# Antibody Fv design against a Maricaulis globin-sensor protein

The target is a globin-sensor domain-containing protein from Maricaulis.

Target sequence: MARLNPISEEHRSIQREFFRLDEDTTDRIRHMKPRLMRYAERALEGVFDHLVANPEVAHYFEISENITYLRAGMLAHCDRLFACRFDDLYYEATDQMGERHSKLEYQSHVYTAAYTNMLTRIIELAHEDRKKFSTEDLIALTRITLYDMELTVGAFHHHRIEKRDALNSDVVKIQHLLTGS

Starting Fv, numbered sequentially along each chain: VH: DVQLQESGPSLVKPSQTLSLTCSVTGDSVMFGYWSWIRKFPGNRLEYMGYVITEDAGEYNPSLKSRISITRDTSKNQYYLDLNSVTTEDTATYYCANLNKFYWGQGTLVTVSA VL: DIVLTQSPATLSVTPGNSVSLSCRASQSIDDDLHWYQQKSHESPRLLIKYADQPESGIPSRFSGSGSGTDFTLSINSVETEDFGMYFCQQDDTYPLTFGGGTKLEIK

Folding the sequences together gives this model.
Amino acid sequence: MARLNPISEEHRSIQREFFRLDEDTTDRIRHMKPRLMRYAERALEGVFDHLVANPEVAHYFEISENITYLRAGMLAHCDRLFACRFDDLYYEATDQMGERHSKLEYQSHVYTAAYTNMLTRIIELAHEDRKKFSTEDLIALTRITLYDMELTVGAFHHHRIEKRDALNSDVVKIQHLLTGS
Amino acid sequence: DVQLQESGPSLVKPSQTLSLTCSVTGDSVMFGYWSWIRKFPGNRLEYMGYVITEDAGEYNPSLKSRISITRDTSKNQYYLDLNSVTTEDTATYYCANLNKFYWGQGTLVTVSA
Amino acid sequence: DIVLTQSPATLSVTPGNSVSLSCRASQSIDDDLHWYQQKSHESPRLLIKYADQPESGIPSRFSGSGSGTDFTLSINSVETEDFGMYFCQQDDTYPLTFGGGTKLEIK
């Protein structure tokens, strides 16, 4: 498949409808954006801490030279996401986010765990500050976060497949050169 | 400890560009919300805008065509450029991260002929 | 933009007495209201965050209350070091806005 996130606004609109990102949902997120960004910044400071405590995944983060770079990209992405503009810049950012994480040698479930940790940590930090989310606020936050995760996970897989396909093409070219076929 | 320090000219002529630098120690400008705020002579404070990463940020609509906030992660600095200044832009300028409640010490910039 | 109106503009008090400073928002901002103290030639100092949560290291004589549109900073038994400017700030809605300030001065 050539693309995981179709260019067509019609396809994007259908996807948003599947995730129930209606005007009430997006209006709630935009209204809460300053609060969400405050807690997202704090949540992302330690988003990988729980994961690096696991011996099976800790070495992936020792190899990463710039975990701060990944966290910074996630924060900038939250800024675009919670603006709820759903414009070309947003969808380009989802592709770039997936690409950045696809270059790390860990599996996609580590990526989705980081997303989950960010979401739940936002909720925890707000509760610690005695900020209350209404039921409707939590529903909106969950919908928008899971929609974004679907897009970025899709981009992650797409870029992994592209890298694999490019390597396979290079192997075939080298085999042809060596065998004279 | 995190420290924010403003630097730049204290006097700027009308119609010129006001350019300020915020130097950050103890934290990285690569991550977080890095803002500029100004305090006018009557003690009125105005939030000017912020930068995050990769040219992500937003500006106060009252300044949108005149303001640019950028960063240089290699120097751990971020910048304010305010174009076409008038005497009404005379203020004390602060760099800040208001999500973490960090403030610089402020620098007075006077705009006069 | 959300307008924060502080009153009074100036408050004269004898040390040892208690005072209350008011901040009123032009629309509901829940509890997304913070209080700062600023003395001459200094950076703003955070006193109270989210309407009623004192910042670490702030003397217990400072307290905050309110939600929605009406907020109060209370200083019990004012000390001479408390004189200066007090600002409220909201971060409910961009752009972030500040109140006009209340000057606390010795009577």
């Amino acid at each position: 498949m050539a693309r995981l996130n179709p260019i067509s606004e019609e396809h994007r609109s259908i996807q948003r409808e599947f995730f129930r990102l209606d005007e009430d949902t997006t209006d709630r997120i935009r209204h809460m954006k300053p609060r969400l960004m405050r807690y997202a910044e704090r949540a992302l400071e330690g988003v990988f801490d729980h994961l690096v405590a696991n011996p099976e995944v800790a070495h992936y983060f020792e190899i990463s030279e710039n975990i701060t770079y990944l966290r910074a990209g996630m924060l900038a992405h939250c800024d675009r996401l919670f603006a709820c503009r759903f414009d070309d810049l947003y969808y380009e950012a989802t592709d770039q986010m997936g690409e950045r994480h696809s270059k790390l040698e860990y599996q996609s479930h580590v990526y989705t765990a980081a997303y989950t940790n960010m979401l739940t940590r936002i909720i925890e930090l707000a509760h610690e500050d005695r900020k209350k989310f209404s039921t409707e606020d939590l529903i909106a936050l969950t919908r928008i976060t899971l929609y974004d995760m679907e897009l970025t996970v899709g981009a992650f897989h797409h870029h992994r497949i592209e890298k694999r396909d490019a390597l396979n093409s290079d192997v075939v070219k080298i085999q042809h050169l060596l065998t004279g076929s | 400890d995190v420290q924010l320090q403003e630097s730049g000219p204290s006097l700027v002529k009308p119609s010129q560009t006001l350019s300020l630098t915020c130097s950050v120690t103890g934290d990285s400008v690569m991550f977080g919300y890095w803002s500029w705020i100004r305090k006018f002579p009557g003690n009125r404070l105005e939030y000017m805008g912020y930068v995050i990463t990769e040219d992500a940020g937003e500006y106060n609509p009252s300044l949108k065509s005149r303001i640019s906030i950028t960063r240089d992660t290699s120097k751990n600095q971020y910048y304010l450029d305010l174009n076409s200044v008038t005497t009404e832009d005379t203020a004390t300028y602060y760099c800040a991260n208001l999500n973490k409640f960090y403030w610089g010490q402020g620098t007075l910039v006077t705009v006069s002929a | 933009d959300i307008v924060l109106t502080q009153s009074p503009a100036t408050l004269s008090v004898t040390p040892g007495n208690s005072v209350s400073l008011s901040c009123r928002a032009s629309q509901s901002i829940d509890d997304d209201l913070h209080w700062y103290q600023q003395k001459s030639h200094e950076s703003p100092r955070l006193l109270i965050k989210y309407a009623d949560q004192p910042e670490s290291g702030i003397p217990s004589r400072f307290s905050g209350s309110g939600s929605g549109t009406d907020f109060t900073l209370s200083i019990n038994s004012v000390e001479t070091e408390d004189f200066g400017m007090y600002f409220c700030q909201q971060d409910d809605t961009y752009p972030l806005t500040f109140g006009g300030g209340t000057k606390l001065e010795i009577k």

All structures and effects here come from computational prediction, and none has been confirmed by experiment.

## Trial 1: E to Y at VH position 54, Y to F at VL position 94

VH E54 has no stable contact, while VL Y94 lies against target K33 and P34. The pair of substitutions is predicted to bind far worse. No reliable binding arrangement emerges, so the contacts cannot show whether the added ring or the missing hydroxyl is responsible.

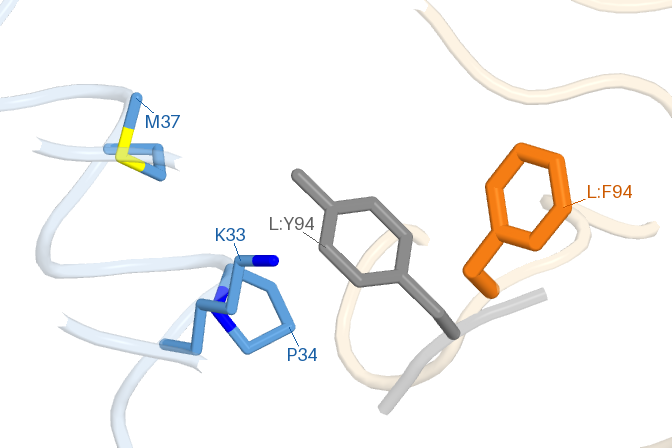
Y to F at VL position 94 near target K33, P34 and M37, with the old side chain gray, the new one orange and target residues blue. In every panel, a dashed line is a polar contact in that particular model; the text follows the consensus of the predictions, so the two can differ.

## Trial 2: F to M at VH position 31, D to W at VL position 92

VH F31 contacts target E41, L44, E45, R71, A72 and L75, and VL D92 grazes target H31 and P34. The predicted effect is positive, and this becomes the working design.

VH M31 keeps its neighbours except the two glutamates. VL W92 hydrogen-bonds to target H31, rests against target R35 and bonds to it through the backbone. Flexible methionine may suit the largely nonpolar patch, or tryptophan may fill unused space; either could explain the gain.

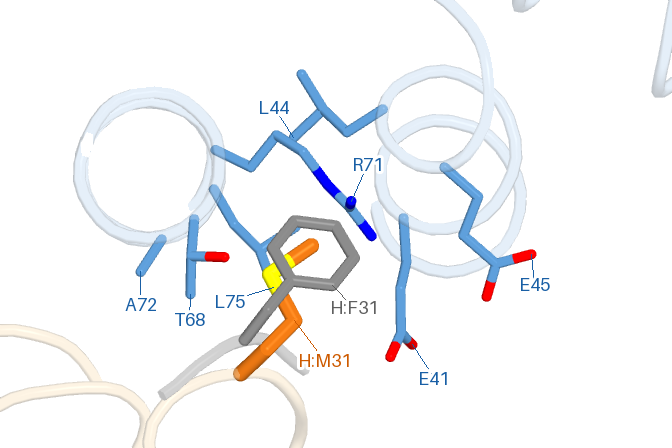
F to M at VH position 31, with target L44, R71, A72 and L75.

## Trial 3: Y to R at VH position 50, I to M at VH position 52

VH Y50 hydrogen-bonds to target D79, and VH I52 nestles against target L75, A76 and D79. The variant is predicted to bind far worse and has no dependable modelled placement. Arginine might seem a natural partner for aspartate, but these CDR-H2 positions may need a particular shape more than an opposite charge.

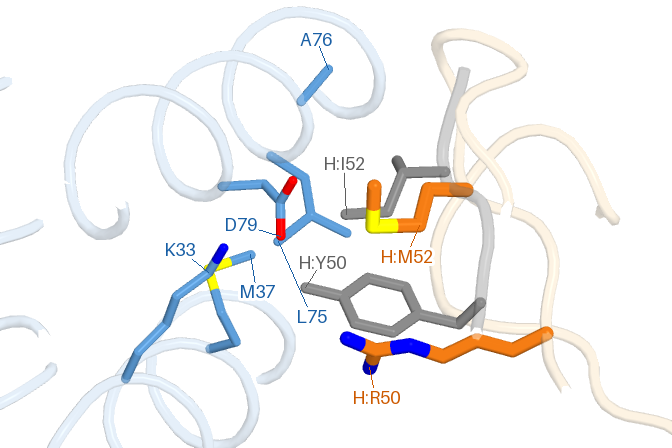
Y to R at VH position 50 and I to M at VH position 52, with target L75, A76 and D79.

## Trial 4: I to R at VH position 52, T to I at VH position 53

Both original residues touch target A76, with VH I52 also reaching target L75 and D79. The predicted effect is strongly negative, again without a trustworthy complex. Position 52 is the common suspect, though it has not been changed alone.

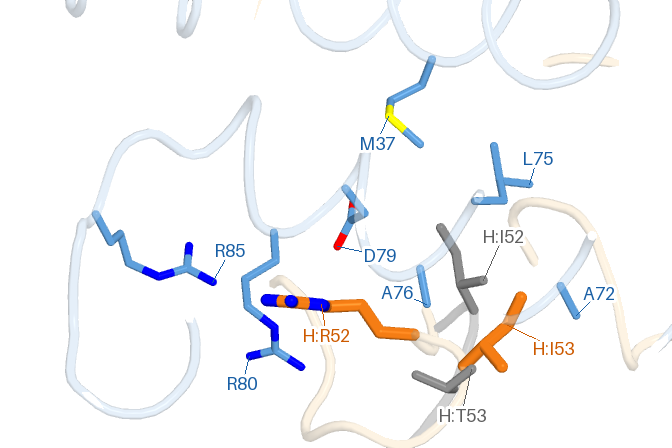
I to R at VH position 52 and T to I at VH position 53, with target L75, A76 and D79.

## Trial 5: D to N at VL position 32, Y to S at VL position 94

VL D32 forms salt bridges with target R38 and K131, and VL Y94 covers target K33 and P34. Together, the substitutions are predicted to bind far worse.

VL N32 keeps only a hydrogen bond to target K131, and VL S94 scarcely reaches target P34. Lost charge pairing and looser packing are both plausible causes.

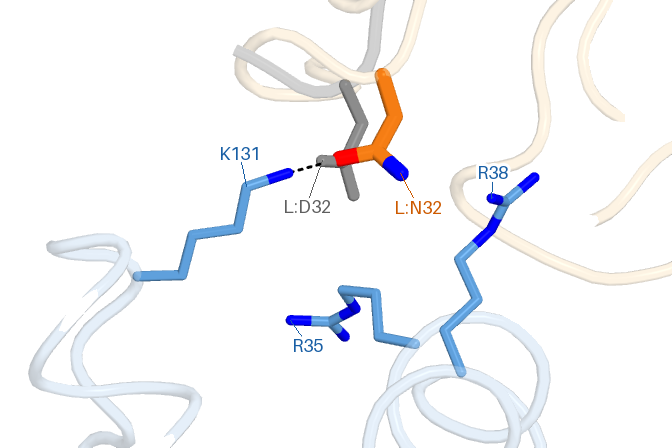
D to N at VL position 32, with target R35, R38 and K131.

## Trial 6: I to K at VH position 52, Y to Q at VL position 50

VH I52 sits on target L75, A76 and D79, while VL Y50 lies along target R38 and hydrogen-bonds to it. Here the predicted effect is large and negative.

VH K52 retains only the D79 contact and brings its charge near target R85. VL Q50 leaves target R38 for a hydrogen bond to target K131. With methionine, arginine and lysine all accompanying large losses, position 52 probably favors compact, branched isoleucine.

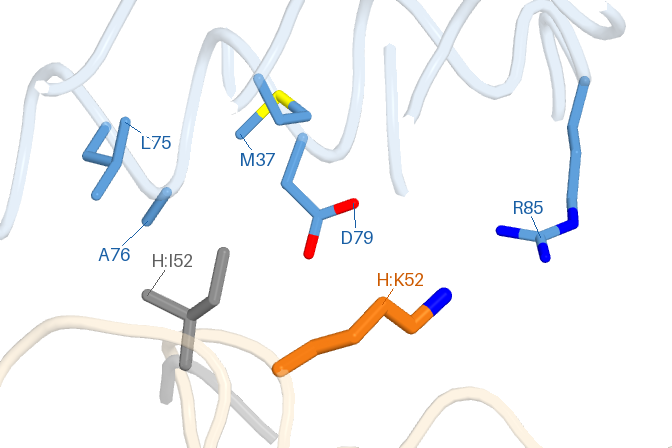
I to K at VH position 52, with target L75, A76, D79 and R85.

## Trial 7: T to W at VH position 53, D to Q at VL position 31

VH T53 touches target A76, and VL D31 forms a salt bridge with target K131. Predicted binding is about the same, so the working design stays.

VH W53 spreads over target Y69, A72, G73 and A76, but VH I52 and A56 lose target A76, and VL Q31 only brushes target K131. Gains and losses may cancel.

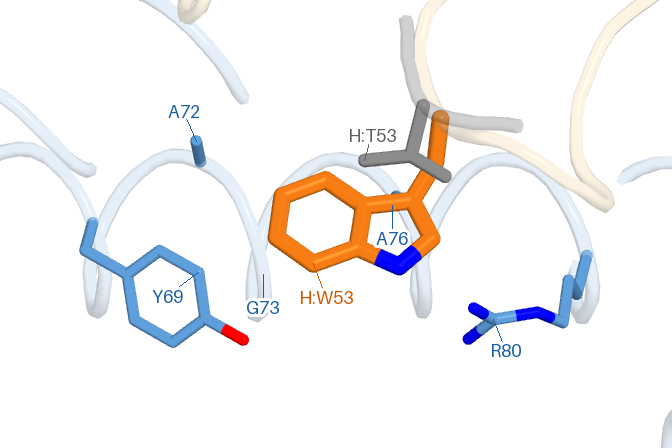
T to W at VH position 53, with target Y69, A72, G73 and A76.

## Trial 8: Y to H at VH position 33, W to Y at VL position 92

VH Y33 contacts target M37, E41 and L75 and hydrogen-bonds to the M37 backbone. VL W92 engages target H31 and R35. This variant is predicted to bind better and becomes the working design.

VH H33 keeps target M37 and L75, while VL Y92 rests on target H31. Elsewhere, VH N99 meets target R38, and VL D30 switches its salt bridge from target K131 to R35. Smaller rings may let neighbouring residues settle, although the contacts give no clear explanation.

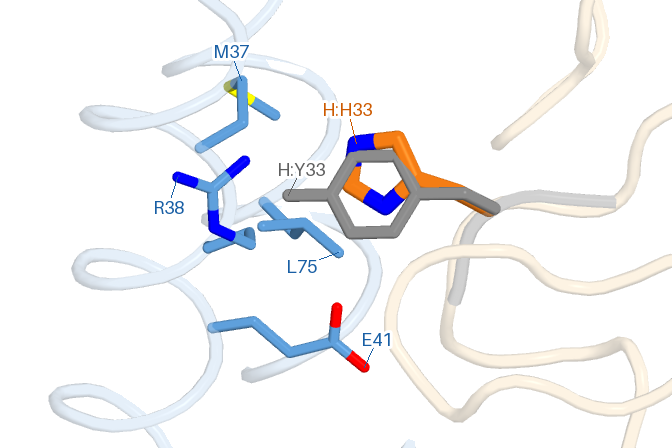
Y to H at VH position 33, with target M37, E41 and L75.

## Trial 9: D to V at VL position 30, Y to S at VL position 92

VL D30 pairs with target R35, and VL Y92 leans on target H31. The predicted effect is neutral, and neither substitution is kept.

VL V30 hardly touches target R35, but VL S92 hydrogen-bonds to it. VL D31 and D32 shift from target K131 to K132. This basic surface seems to offer alternative partners.

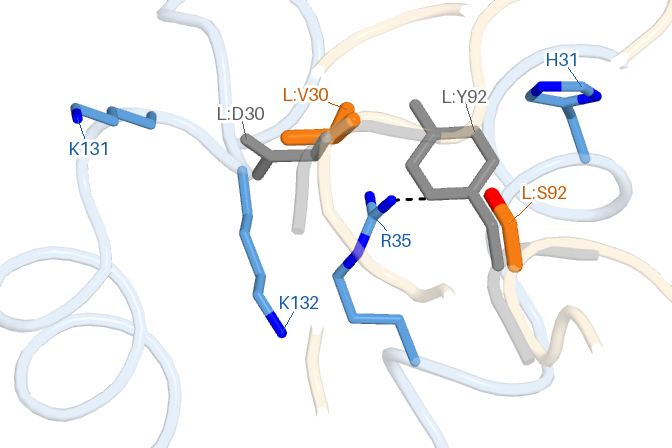
D to V at VL position 30 and Y to S at VL position 92, with target H31, R35, K131 and K132.

## Trial 10: M to I at VH position 30, A to V at VH position 56

VH M30 lies against target T68 and Y69, and VH A56 against target A76 and D79. The result is predicted to bind worse.

Both replacements keep those partners, but VH G57 loses its backbone hydrogen bond to target D79. Valine may nudge CDR-H2 outward, or branching may fit poorly at position 30.

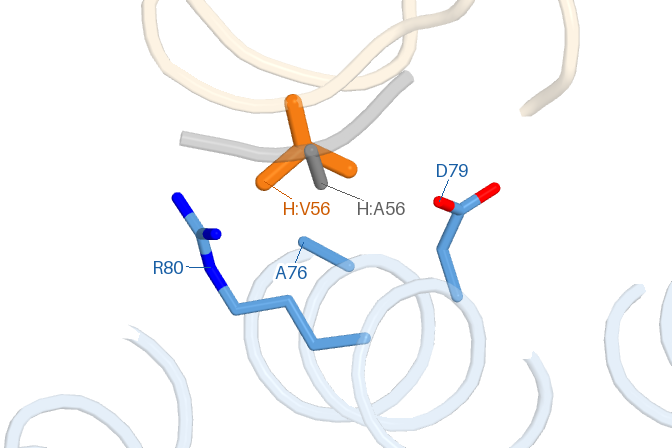
A to V at VH position 56, with target A76, D79 and R80.

## Trial 11: D to S at VL position 32, Y to F at VL position 94

VL D32 now forms salt bridges with target R35, R38 and K131, while VL Y94 contacts target K33 and P34. The predicted effect is sharply negative.

VL S32 holds no lasting contact, and VL F94 just grazes target P34. The central negative charge probably matters, but every substitution here coincides with losing VL Y94, so their contributions cannot be separated.

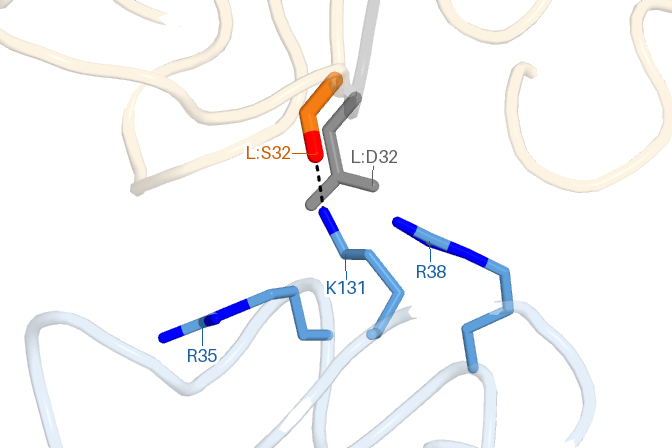
D to S at VL position 32, with target R35, R38 and K131.

## Trial 12: G to L at VH position 32, D to S at VL position 31

VH G32 lightly touches target E41 and L75, and VL D31 pairs with target K131. Predicted binding is essentially unchanged, and the working design stands.

VH L32 reaches target L75 and D79, while VH M31 and I52 lose L75, suggesting that packing is merely redistributed. VL S31 hydrogen-bonds to target K131; as in trial 7, this salt bridge looks dispensable.

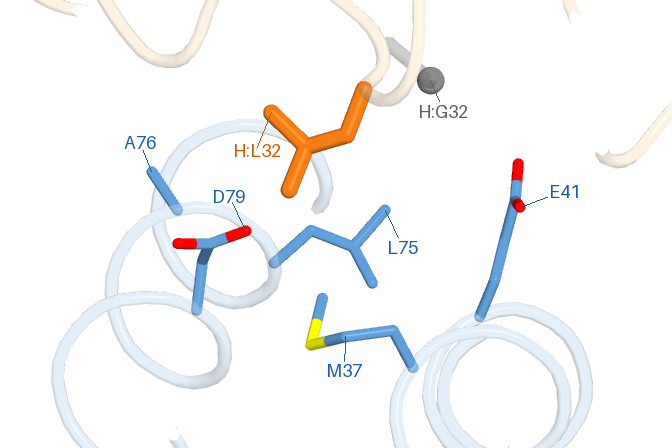
G to L at VH position 32, with target E41, L75 and D79.

## Trial 13: M to T at VH position 30, G to Y at VH position 57

VH M30 contacts target T68 and Y69, and the VH G57 backbone hydrogen-bonds to target D79. The pair is predicted to bind worse.

VH T30 keeps both neighbours, but VH Y57 loses the hydrogen bond. As in trial 10, a branched residue at position 30 coincides with losing that bond, and either may be costly.

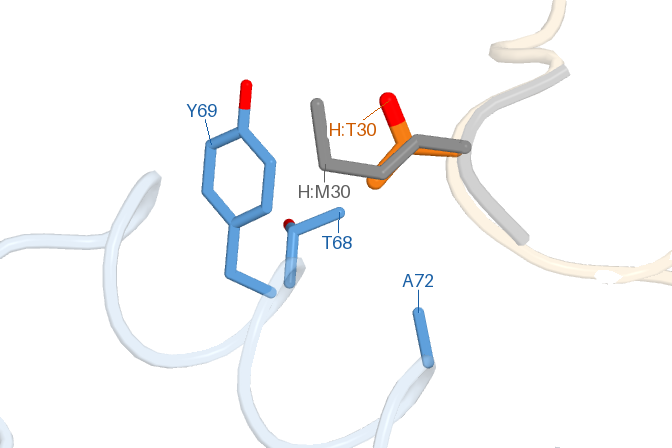
M to T at VH position 30, with target T68, Y69 and A72.

## Trial 14: D to S at VL position 91, Y to A at VL position 92

VL D91 holds target R38 through a salt bridge and a backbone hydrogen bond, and VL Y92 touches target H31. The predicted effect is negligible, so neither substitution is carried forward.

VL S91 keeps the backbone bond and replaces the salt bridge with a hydrogen bond, which apparently suffices. VL A92 only skims the target, again suggesting that a ring is optional there.

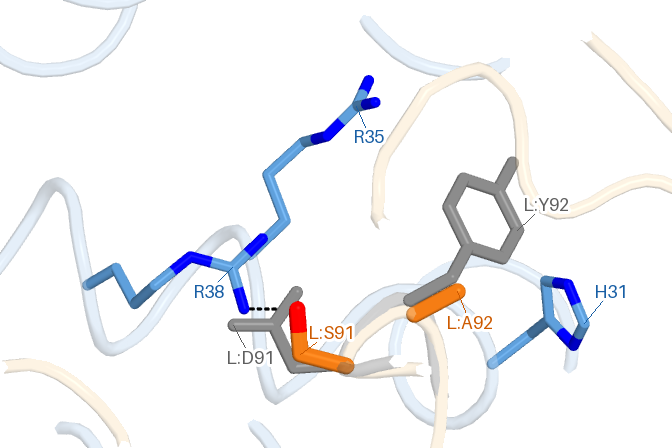
D to S at VL position 91 and Y to A at VL position 92, with target H31, R35 and R38.

## The resulting design

The best design comes from trial 8 and is predicted to bind far better than the start, with a confidently modelled interface. It carries F to M at VH position 31, Y to H at VH position 33 and D to Y at VL position 92.

Final sequences: VH: DVQLQESGPSLVKPSQTLSLTCSVTGDSVMMGHWSWIRKFPGNRLEYMGYVITEDAGEYNPSLKSRISITRDTSKNQYYLDLNSVTTEDTATYYCANLNKFYWGQGTLVTVSA VL: DIVLTQSPATLSVTPGNSVSLSCRASQSIDDDLHWYQQKSHESPRLLIKYADQPESGIPSRFSGSGSGTDFTLSINSVETEDFGMYFCQQDYTYPLTFGGGTKLEIK

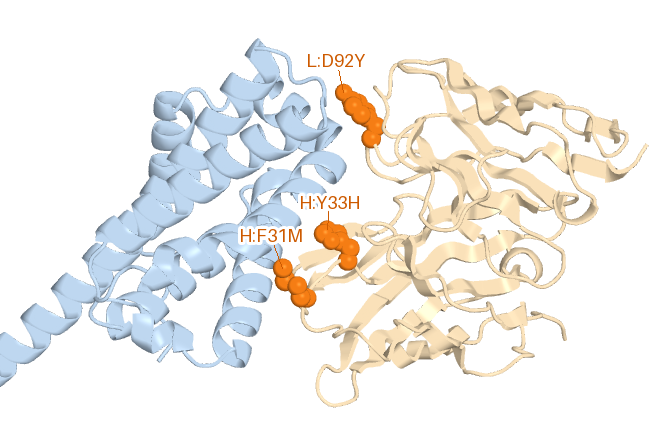
The whole final complex, with the target pale blue, the binder pale orange and side chains that differ from the start as orange spheres.

## What this target wants

All substitutions came in pairs, so single-position preferences are inferences. On the target's helical surface from T68 to D79, the predictions favor close, mostly nonpolar packing: methionines at VH 30 and 31, isoleucine at VH 52 and the modest histidine ring at VH 33. Target D79 is best met by hydrogen bonds from VH Y50 and the VH G57 backbone, with small alanine at VH 56.

Around target R35, R38 and K131, the predictions favor an aspartate at VL 32, supported by VL Y50 along R38 and VL Y94 over target K33 and P34. The charges at VL 30, 31 and 91 appear replaceable, and VL 92 tolerates small residues.

The predictions argue against long or positive side chains at VH 52, extra bulk at VH 56 or 57, branching at VH 30, and giving up VL D32 or Y94.